Nanobody designs against YecH

The target was the uncharacterized protein YecH from Escherichia coli.

Target sequence: MDSIHGHEVLNMMIESGEQYTHASLEAAIKARFGEQARFHTCSAEGMTAGELVAFLAAKGKFIPSKDGFSTDQSKICRH

Starting nanobody, numbered sequentially along the chain: EVQLVESGGGLVQAGGSLRLSCAASGFTFEILLYDWYRQAPGKQRVVVASIFSSGNTYYSNSVKGRFTISRDNAKNTVYLQMNSLKPEDTAVYYCAALGVDYSTGLFAQYWGQGTQVTVSS

Folding the sequences together gives this model.
Amino acid sequence: MDSIHGHEVLNMMIESGEQYTHASLEAAIKARFGEQARFHTCSAEGMTAGELVAFLAAKGKFIPSKDGFSTDQSKICRH
Amino acid sequence: EVQLVESGGGLVQAGGSLRLSCAASGFTFEILLYDWYRQAPGKQRVVVASIFSSGNTYYSNSVKGRFTISRDNAKNTVYLQMNSLKPEDTAVYYCAALGVDYSTGLFAQYWGQGTQVTVSS
């Protein structure tokens, strides 16, 4: 049960090209990585999918629009 | 109307302690995450501590072991206990709350006006 880095979620969003809501992103994460998956970033660990989504939102990793939110490569931390 | 009001800031000698409070009101939706940020003069605002609705916490490396974030759901209040304060901790401290507007499905983030903490040597 390895923890999944939040960058993998950001990459998933970029690959899909979709606009997300809170609910659709959480569902997509669970579908891709499993309902019981745990997530980490450089600065936080042990998060559920819902906690990761909230954490990334608070850190400014999402780009809002009228139809939802997305992300881009500039939001992915190098190193 | 959503409001976050910080209190507890002030002047303290190095090695001292302060407890910041953030009273939240006006929320009609669940708050998923509370943060404490700080902004030192001439610097960018950075997160120092976070608490999720689950009770999970995060601390930046600069404050880990010295600061403790907690919440009292009955009072809708978030606290930051700051111990072993250093002059480098001098900053305006901001409370932030992240929730979901379920009518749109989008995140909403709210900020307080900040409280000054000054640590003298």
């Amino acid at each position: 049960m390895d923890s999944i880095h939040g960058h993998e979620v950001l990459n998933m969003m970029i690959e899909s090209g979709e606009q997300y809501t809170h609910a659709s992103l959480e569902a997509a994460i669970k579908a891709r990585f499993g309902e019981q998956a745990r997530f980490h970033t450089c600065s936080a660990e042990g998060m559920t999918a819902g906690e990761l989504v909230a954490f990334l939102a608070a850190k400014g990793k999402f780009i809002p629009s009228k139809d939802g939110f997305s992300t881009d490569q500039s939001k992915i931390c190098r190193h | 109307e959503v409001q976050l009001v910080e209190s507890g800031g002030g002047l303290v000698q190095a090695g001292g302690s302060l407890r910041l409070s953030c009273a939240a009101s006006g929320f009609t939706f669940e708050i998923l995450l509370y943060d404490w940020y700080r902004q030192a003069p001439g610097k960018q605002r950075v997160v120092v501590a976070s608490i999720f609705s689950s009770g999970n916490t995060y601390y930046s490396n600069s404050v880990k072991g010295r600061f403790t974030i907690s919440r009292d759901n009955a009072k809708n209040t978030v606290y930051l206990q700051m111990n072993s304060l250093k002059p480098e901790d001098t900053a305006v401290y901001y409370c932030a709350a992240l929730g979901v507007d379920y009518s749109t499905g989008l995140f909403a983030q709210y900020w307080g006006q900040g409280t000054q903490v000054t640590v003298s040597s």

Every structure and outcome here was predicted by computation, and none was tested at the bench.

The first design carried the swaps T28G and N56K, and was predicted to bind slightly more tightly than the starting nanobody. In the binder's CDR2, N56 had only grazed target G46 and E51. The longer, positively charged lysine lay against E51, formed a salt bridge with it and hydrogen-bonded to the G46 backbone. Binder position 28 in CDR1 made no lasting contact either way, so the lysine seemed the likelier cause. This design became the parent.

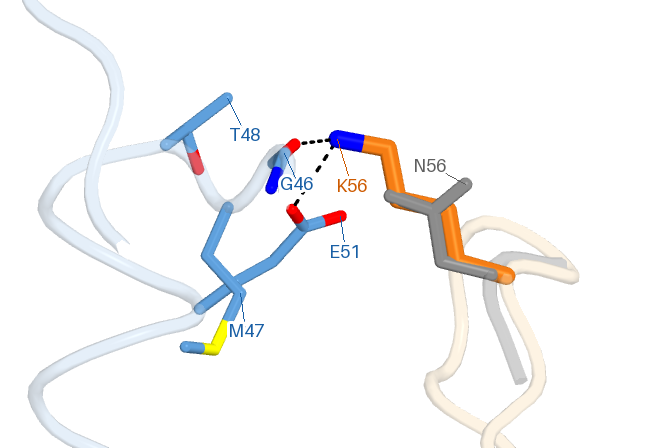
Binder swap N56K, with the old side chain in gray, the new one in orange and target G46, M47, T48 and E51 in blue. Each close-up shows one of several predicted models, with close polar atoms joined by dashes; a bond that most other predictions lack is treated as absent in the text.

With D35W and K56F, the binder was predicted to engage the target less readily than the parent. It could not be placed reliably, so its new contacts were unknown. Phenylalanine could not reproduce the lysine's salt bridge to target E51, and tryptophan added bulk in CDR1 where D35 had just brushed target A58 and K59. Either might have hurt, and neither was kept.

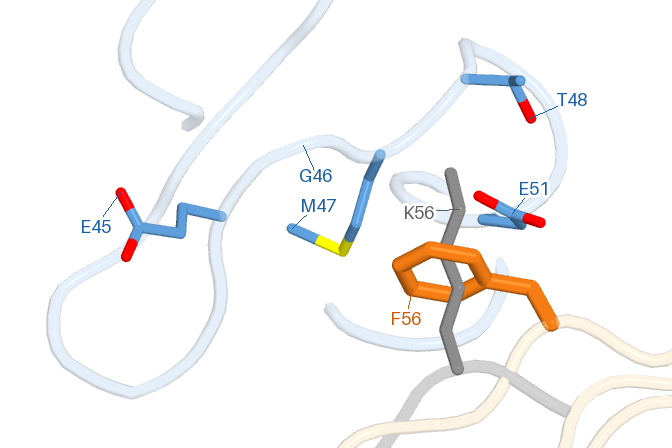
Binder swap K56F beside target E45, G46, M47 and E51.

Taking the parent as the baseline, Y58Q, L98Q and G105D sharply lowered predicted affinity. No dependable bound arrangement emerged. In the parent, binder Y58 had rested on target A44, while in CDR3, L98 had covered target A54, A57 and A58, and G105 had shared a backbone hydrogen bond with target H22. A polar glutamine was plausibly a poor match for those helical alanines, though the three effects could not be separated. The parent stayed.

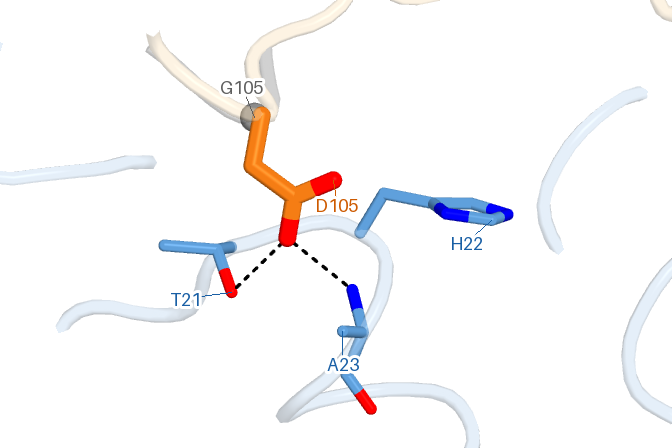
Binder swap G105D near target T21, H22 and A23.

The design with L32W and F107Y came out on par with the parent in predicted binding. In CDR1, L32 had touched target A54, and tryptophan extended this to H22, G50 and E51. In CDR3, F107 had sat among target H22, V53, A57, F62 and F69. Tyrosine kept those neighbors, reached A54 and hydrogen-bonded to H22. This largely hydrophobic site appeared to accept either ring, but the extra contacts brought no clear gain, and the swaps were dropped.

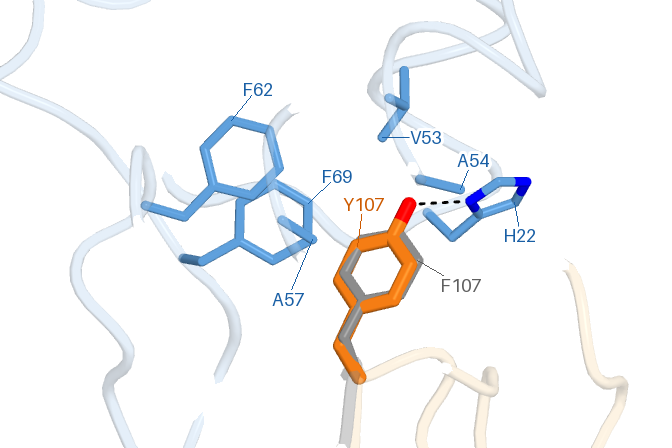
Binder swap F107Y among target H22, V53, A54, A57, F62 and F69.

Given S54T, L98I and Q109K, the binder was expected to bind slightly more readily than the parent. Binder T54 in CDR2 preserved the serine's hydrogen bond to target E51 and also pressed against that residue, presumably helped by its added methyl group. Binder I98 stayed on target A57 and A58 but left A54, which binder L33 picked up. In CDR3, K109 hydrogen-bonded to the target A58 backbone, as the glutamine had. A snugger fit may have explained the small gain, though no single swap could be credited. All three passed into the new parent.

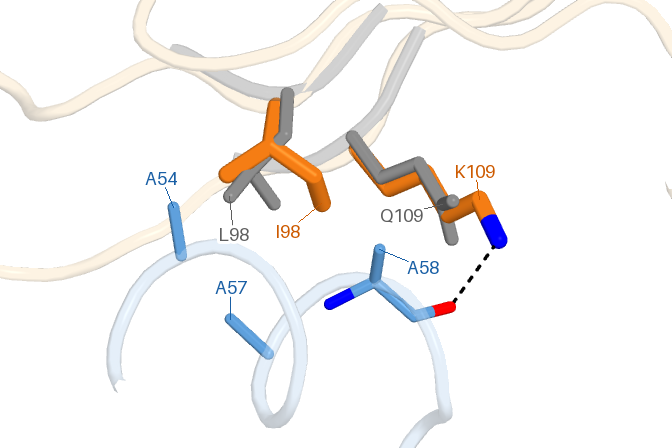
Binder swaps L98I and Q109K alongside target A54, A57 and A58.

Relative to that parent, F29V and K109Y left computed affinity about level. Binder position 29 in CDR1 had no persistent contact before or after. At binder position 109, tyrosine moved the hydrogen bond from the backbone of target A58 to that of A57 and leaned on A57 too. Meanwhile, binder I98 lost target A57 and binder F52 lost target M47, so gains and losses may have cancelled. The parent was retained.

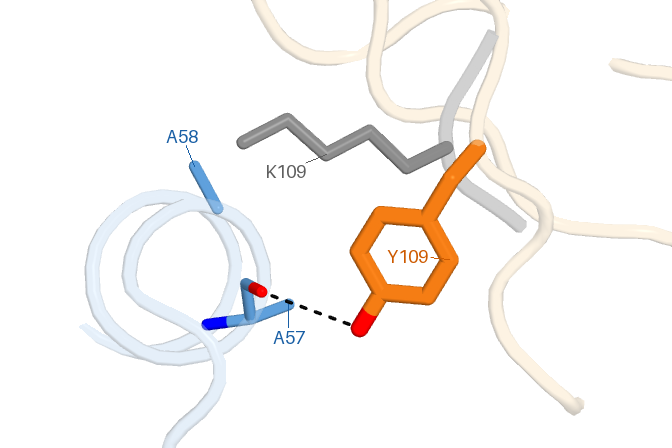
Binder swap K109Y next to target A57 and A58.

The design combining D35W, G105Y and F107I was predicted to be far looser than the parent. Its position on the target was too uncertain to read contacts from. Isoleucine removed the ring that had nestled among target H22, V53, A57, F62 and F69, and perhaps filled that site poorly. Large aromatics also replaced binder G105, beside target H22, and binder D35, at the edge of target A58, so crowding was another possibility. None of the swaps was carried forward.

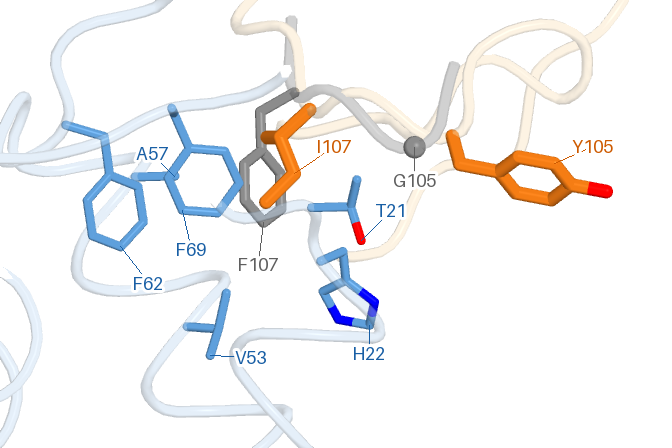
Binder swaps F107I and G105Y with target T21, H22, V53, A57, F62 and F69.

Carrying I98A and G105T, the binder was modelled as binding much less readily than the parent. There was no trustworthy complex to inspect. Alanine was probably too short to cover target A57 and A58 as binder I98 had. Threonine, branched close to the main chain, might also have strained the loop where binder G105 had bonded to the target H22 backbone. The design was set aside.

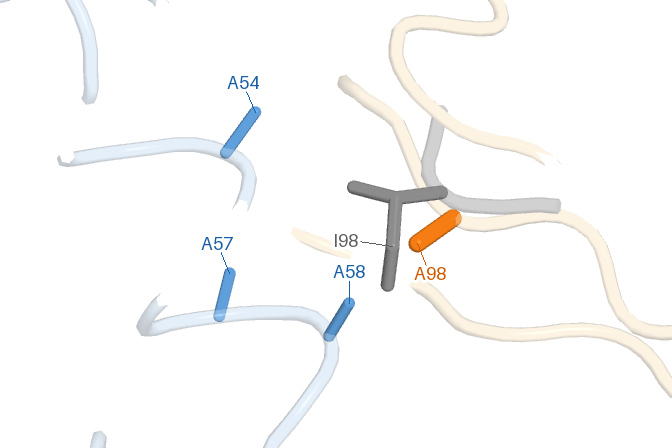
Binder swap I98A opposite target A54, A57 and A58.

Against the parent, L32I and L106N cut predicted affinity steeply. The binder found no convincing placement. Previously, its L32 had touched target H22 and A54, and its L106 in CDR3 had lain against target G68. Glycine leaves its backbone exposed, and a leucine may have covered that surface better than a polar asparagine could. The altered branching at binder position 32 could also have contributed. Both leucines stayed.

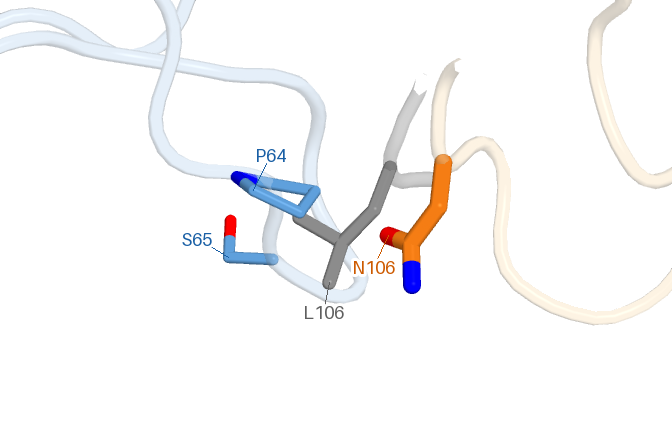
Binder swap L106N near target P64 and S65, with the old binder laid onto the new pose.

The design with F52I and V100S was computed to be looser than the parent. In CDR2, F52 had spanned target M47, E51 and F55, whereas isoleucine reached only E51. In CDR3, S100 kept the valine's contact with target H22 and added a hydrogen bond to it. Binder L33 also shifted from target A54 to F55 and A58. Losing a broad ring against methionine and phenylalanine looked like the more probable cost, and the swaps were not adopted.

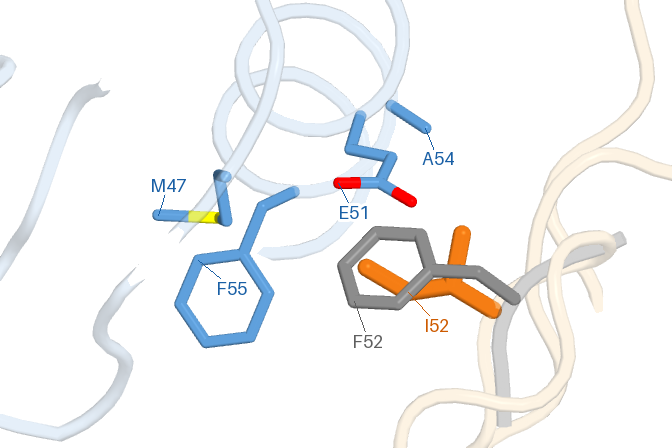
Binder swap F52I facing target M47, E51, A54 and F55.

After I98L and G105E, the binder was predicted to bind about as readily as before. The restored leucine regained target A54 alongside A57 and A58, while binder L33 let go of A54. Binder E105 kept the backbone hydrogen bond with target H22, lay along T21, H22 and A23, and added hydrogen bonds to H22 and the A23 backbone. Glycine was therefore not essential here, though the new polar contacts may only have repaid the cost of shedding water. The parent went unchanged.

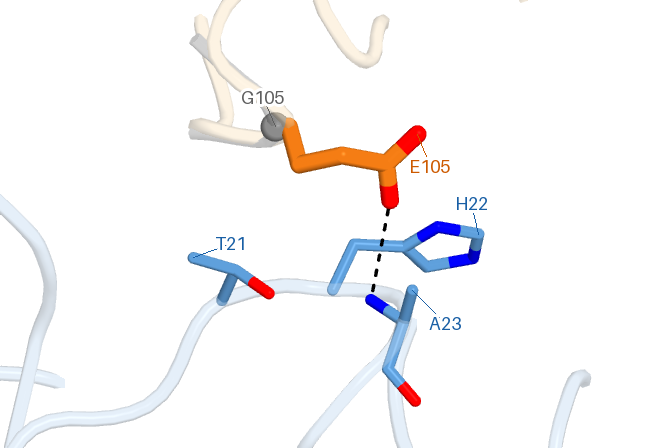
Binder swap G105E beside target T21, H22 and A23.

With the parent as the reference, K56L, Y58H and G105N held modelled affinity near baseline. Binder L56 traded the lysine's salt bridge and hydrogen bond for nonpolar contact with target M47 and E51. Binder H58 kept the tyrosine's contact with target A44 and its bond to the E45 backbone, and also reached M47. Binder N105 touched target T21 but lacked the backbone bond to H22. The added coverage of M47 may have offset the lost polar links. The swaps were left behind.

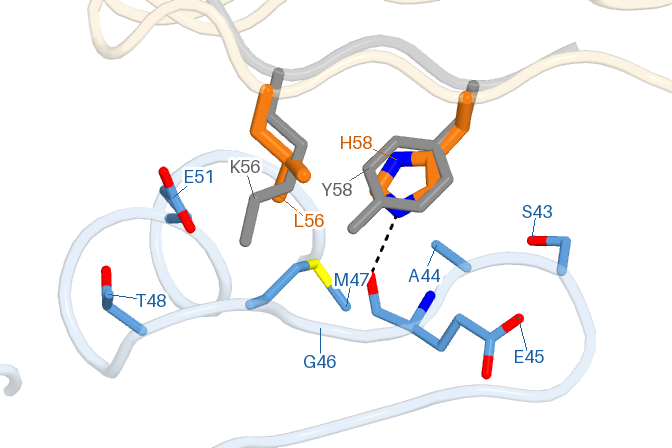
Binder swaps Y58H and K56L with target S43 through T48 and E51.

The design bearing L33I, D35L and F52H was predicted to hold the target more loosely than the parent. Binder H52 retained target E51 but lost M47 and F55, as isoleucine had, which again suggested that the larger hydrophobic ring mattered. In CDR1, I33 moved from target A54 to F55, L35 settled against target A58 where aspartate had only skimmed it, and L32 lost target A54. Binder Y37 in the framework and K56 gained hydrogen bonds to the backbones of target A58 and E45, respectively, and binder Y58 reached target S43. These additions evidently did not compensate, and the parent remained.

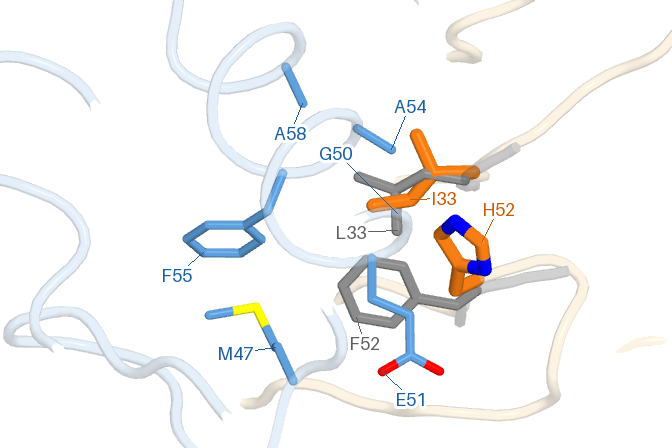
Binder swaps F52H and L33I near target M47, E51, A54, F55 and A58.

With E30T and Y58L, the binder was predicted to bind far more readily than the parent. Binder Y58 had rested against target A44 and E45 and hydrogen-bonded to the E45 backbone. Leucine kept A44 and reached target F55, while binder K56 took up a bond to the E45 backbone and binder F52 lost target M47. Leucine plausibly suited the nonpolar surface of A44 and F55, but these modest shifts did not fully explain so large a gain. Binder position 30 in CDR1 had no stable contact in either form, although removing its negative charge could have mattered. Both swaps were kept.

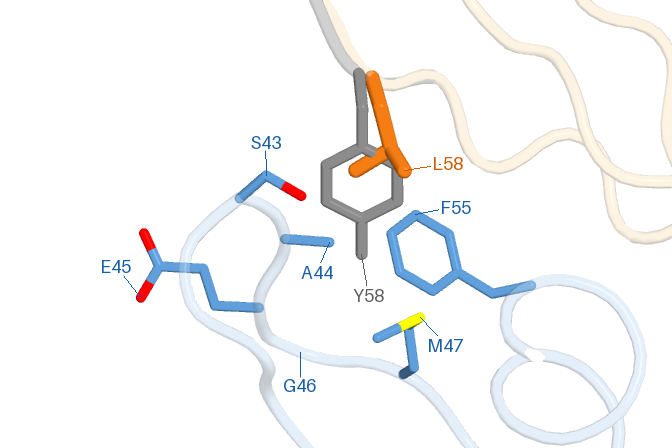
Binder swap Y58L with target S43, A44, E45, M47 and F55.

That design was the best overall, with a confidently modelled interface and far better predicted binding than the start. It carried T28G, E30T, S54T, N56K, Y58L, L98I and Q109K.

Final sequence: EVQLVESGGGLVQAGGSLRLSCAASGFGFTILLYDWYRQAPGKQRVVVASIFSTGKTLYSNSVKGRFTISRDNAKNTVYLQMNSLKPEDTAVYYCAAIGVDYSTGLFAKYWGQGTQVTVSS

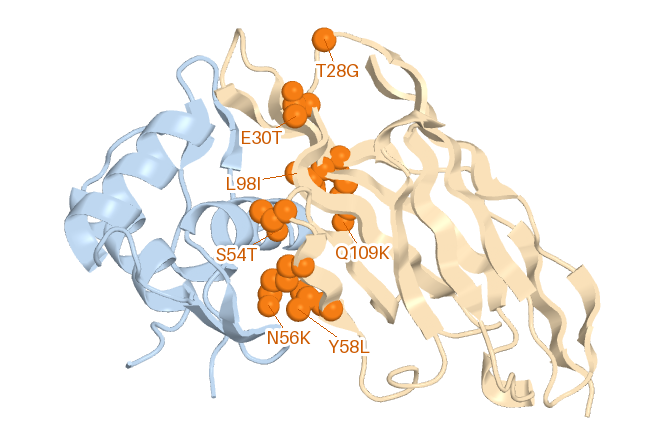
The whole final complex, with the target in pale blue, the binder in pale orange and the side chains that differ from the start as orange spheres.

Overall, the predictions favored hydrophobic coverage of the target's helical face from E51 to A58. In CDR3, that meant phenylalanine or tyrosine at binder position 107, among target H22, V53, A57, F62 and F69, and leucine or isoleucine at binder position 98, over the alanines. In CDR2, it meant F52 against target E51, A54 and F55, and L58 against target A44 and F55. Binder L32 and L33 on target A54, binder V100 on target H22 and binder L106 on target G68 completed the nonpolar surface.

Around that surface, the favored design placed hydrogen-bonding groups: binder T54 toward target E51, and binder K56, G105 and K109 toward the backbones of target E45, H22 and A58, respectively. Those last three positions tolerated some quite different side chains, and extra contacts alone did not ensure better predicted binding.

The predictions disfavored designs with a small or polar residue at binder position 98, no ring at 107, isoleucine or histidine at 52, a bulky hydrophobic residue at 35, aspartate, threonine or tyrosine at 105, or L32I together with L106N. Because every swap came with others, each of these cautions applied to a combination and only suggested which residue was responsible.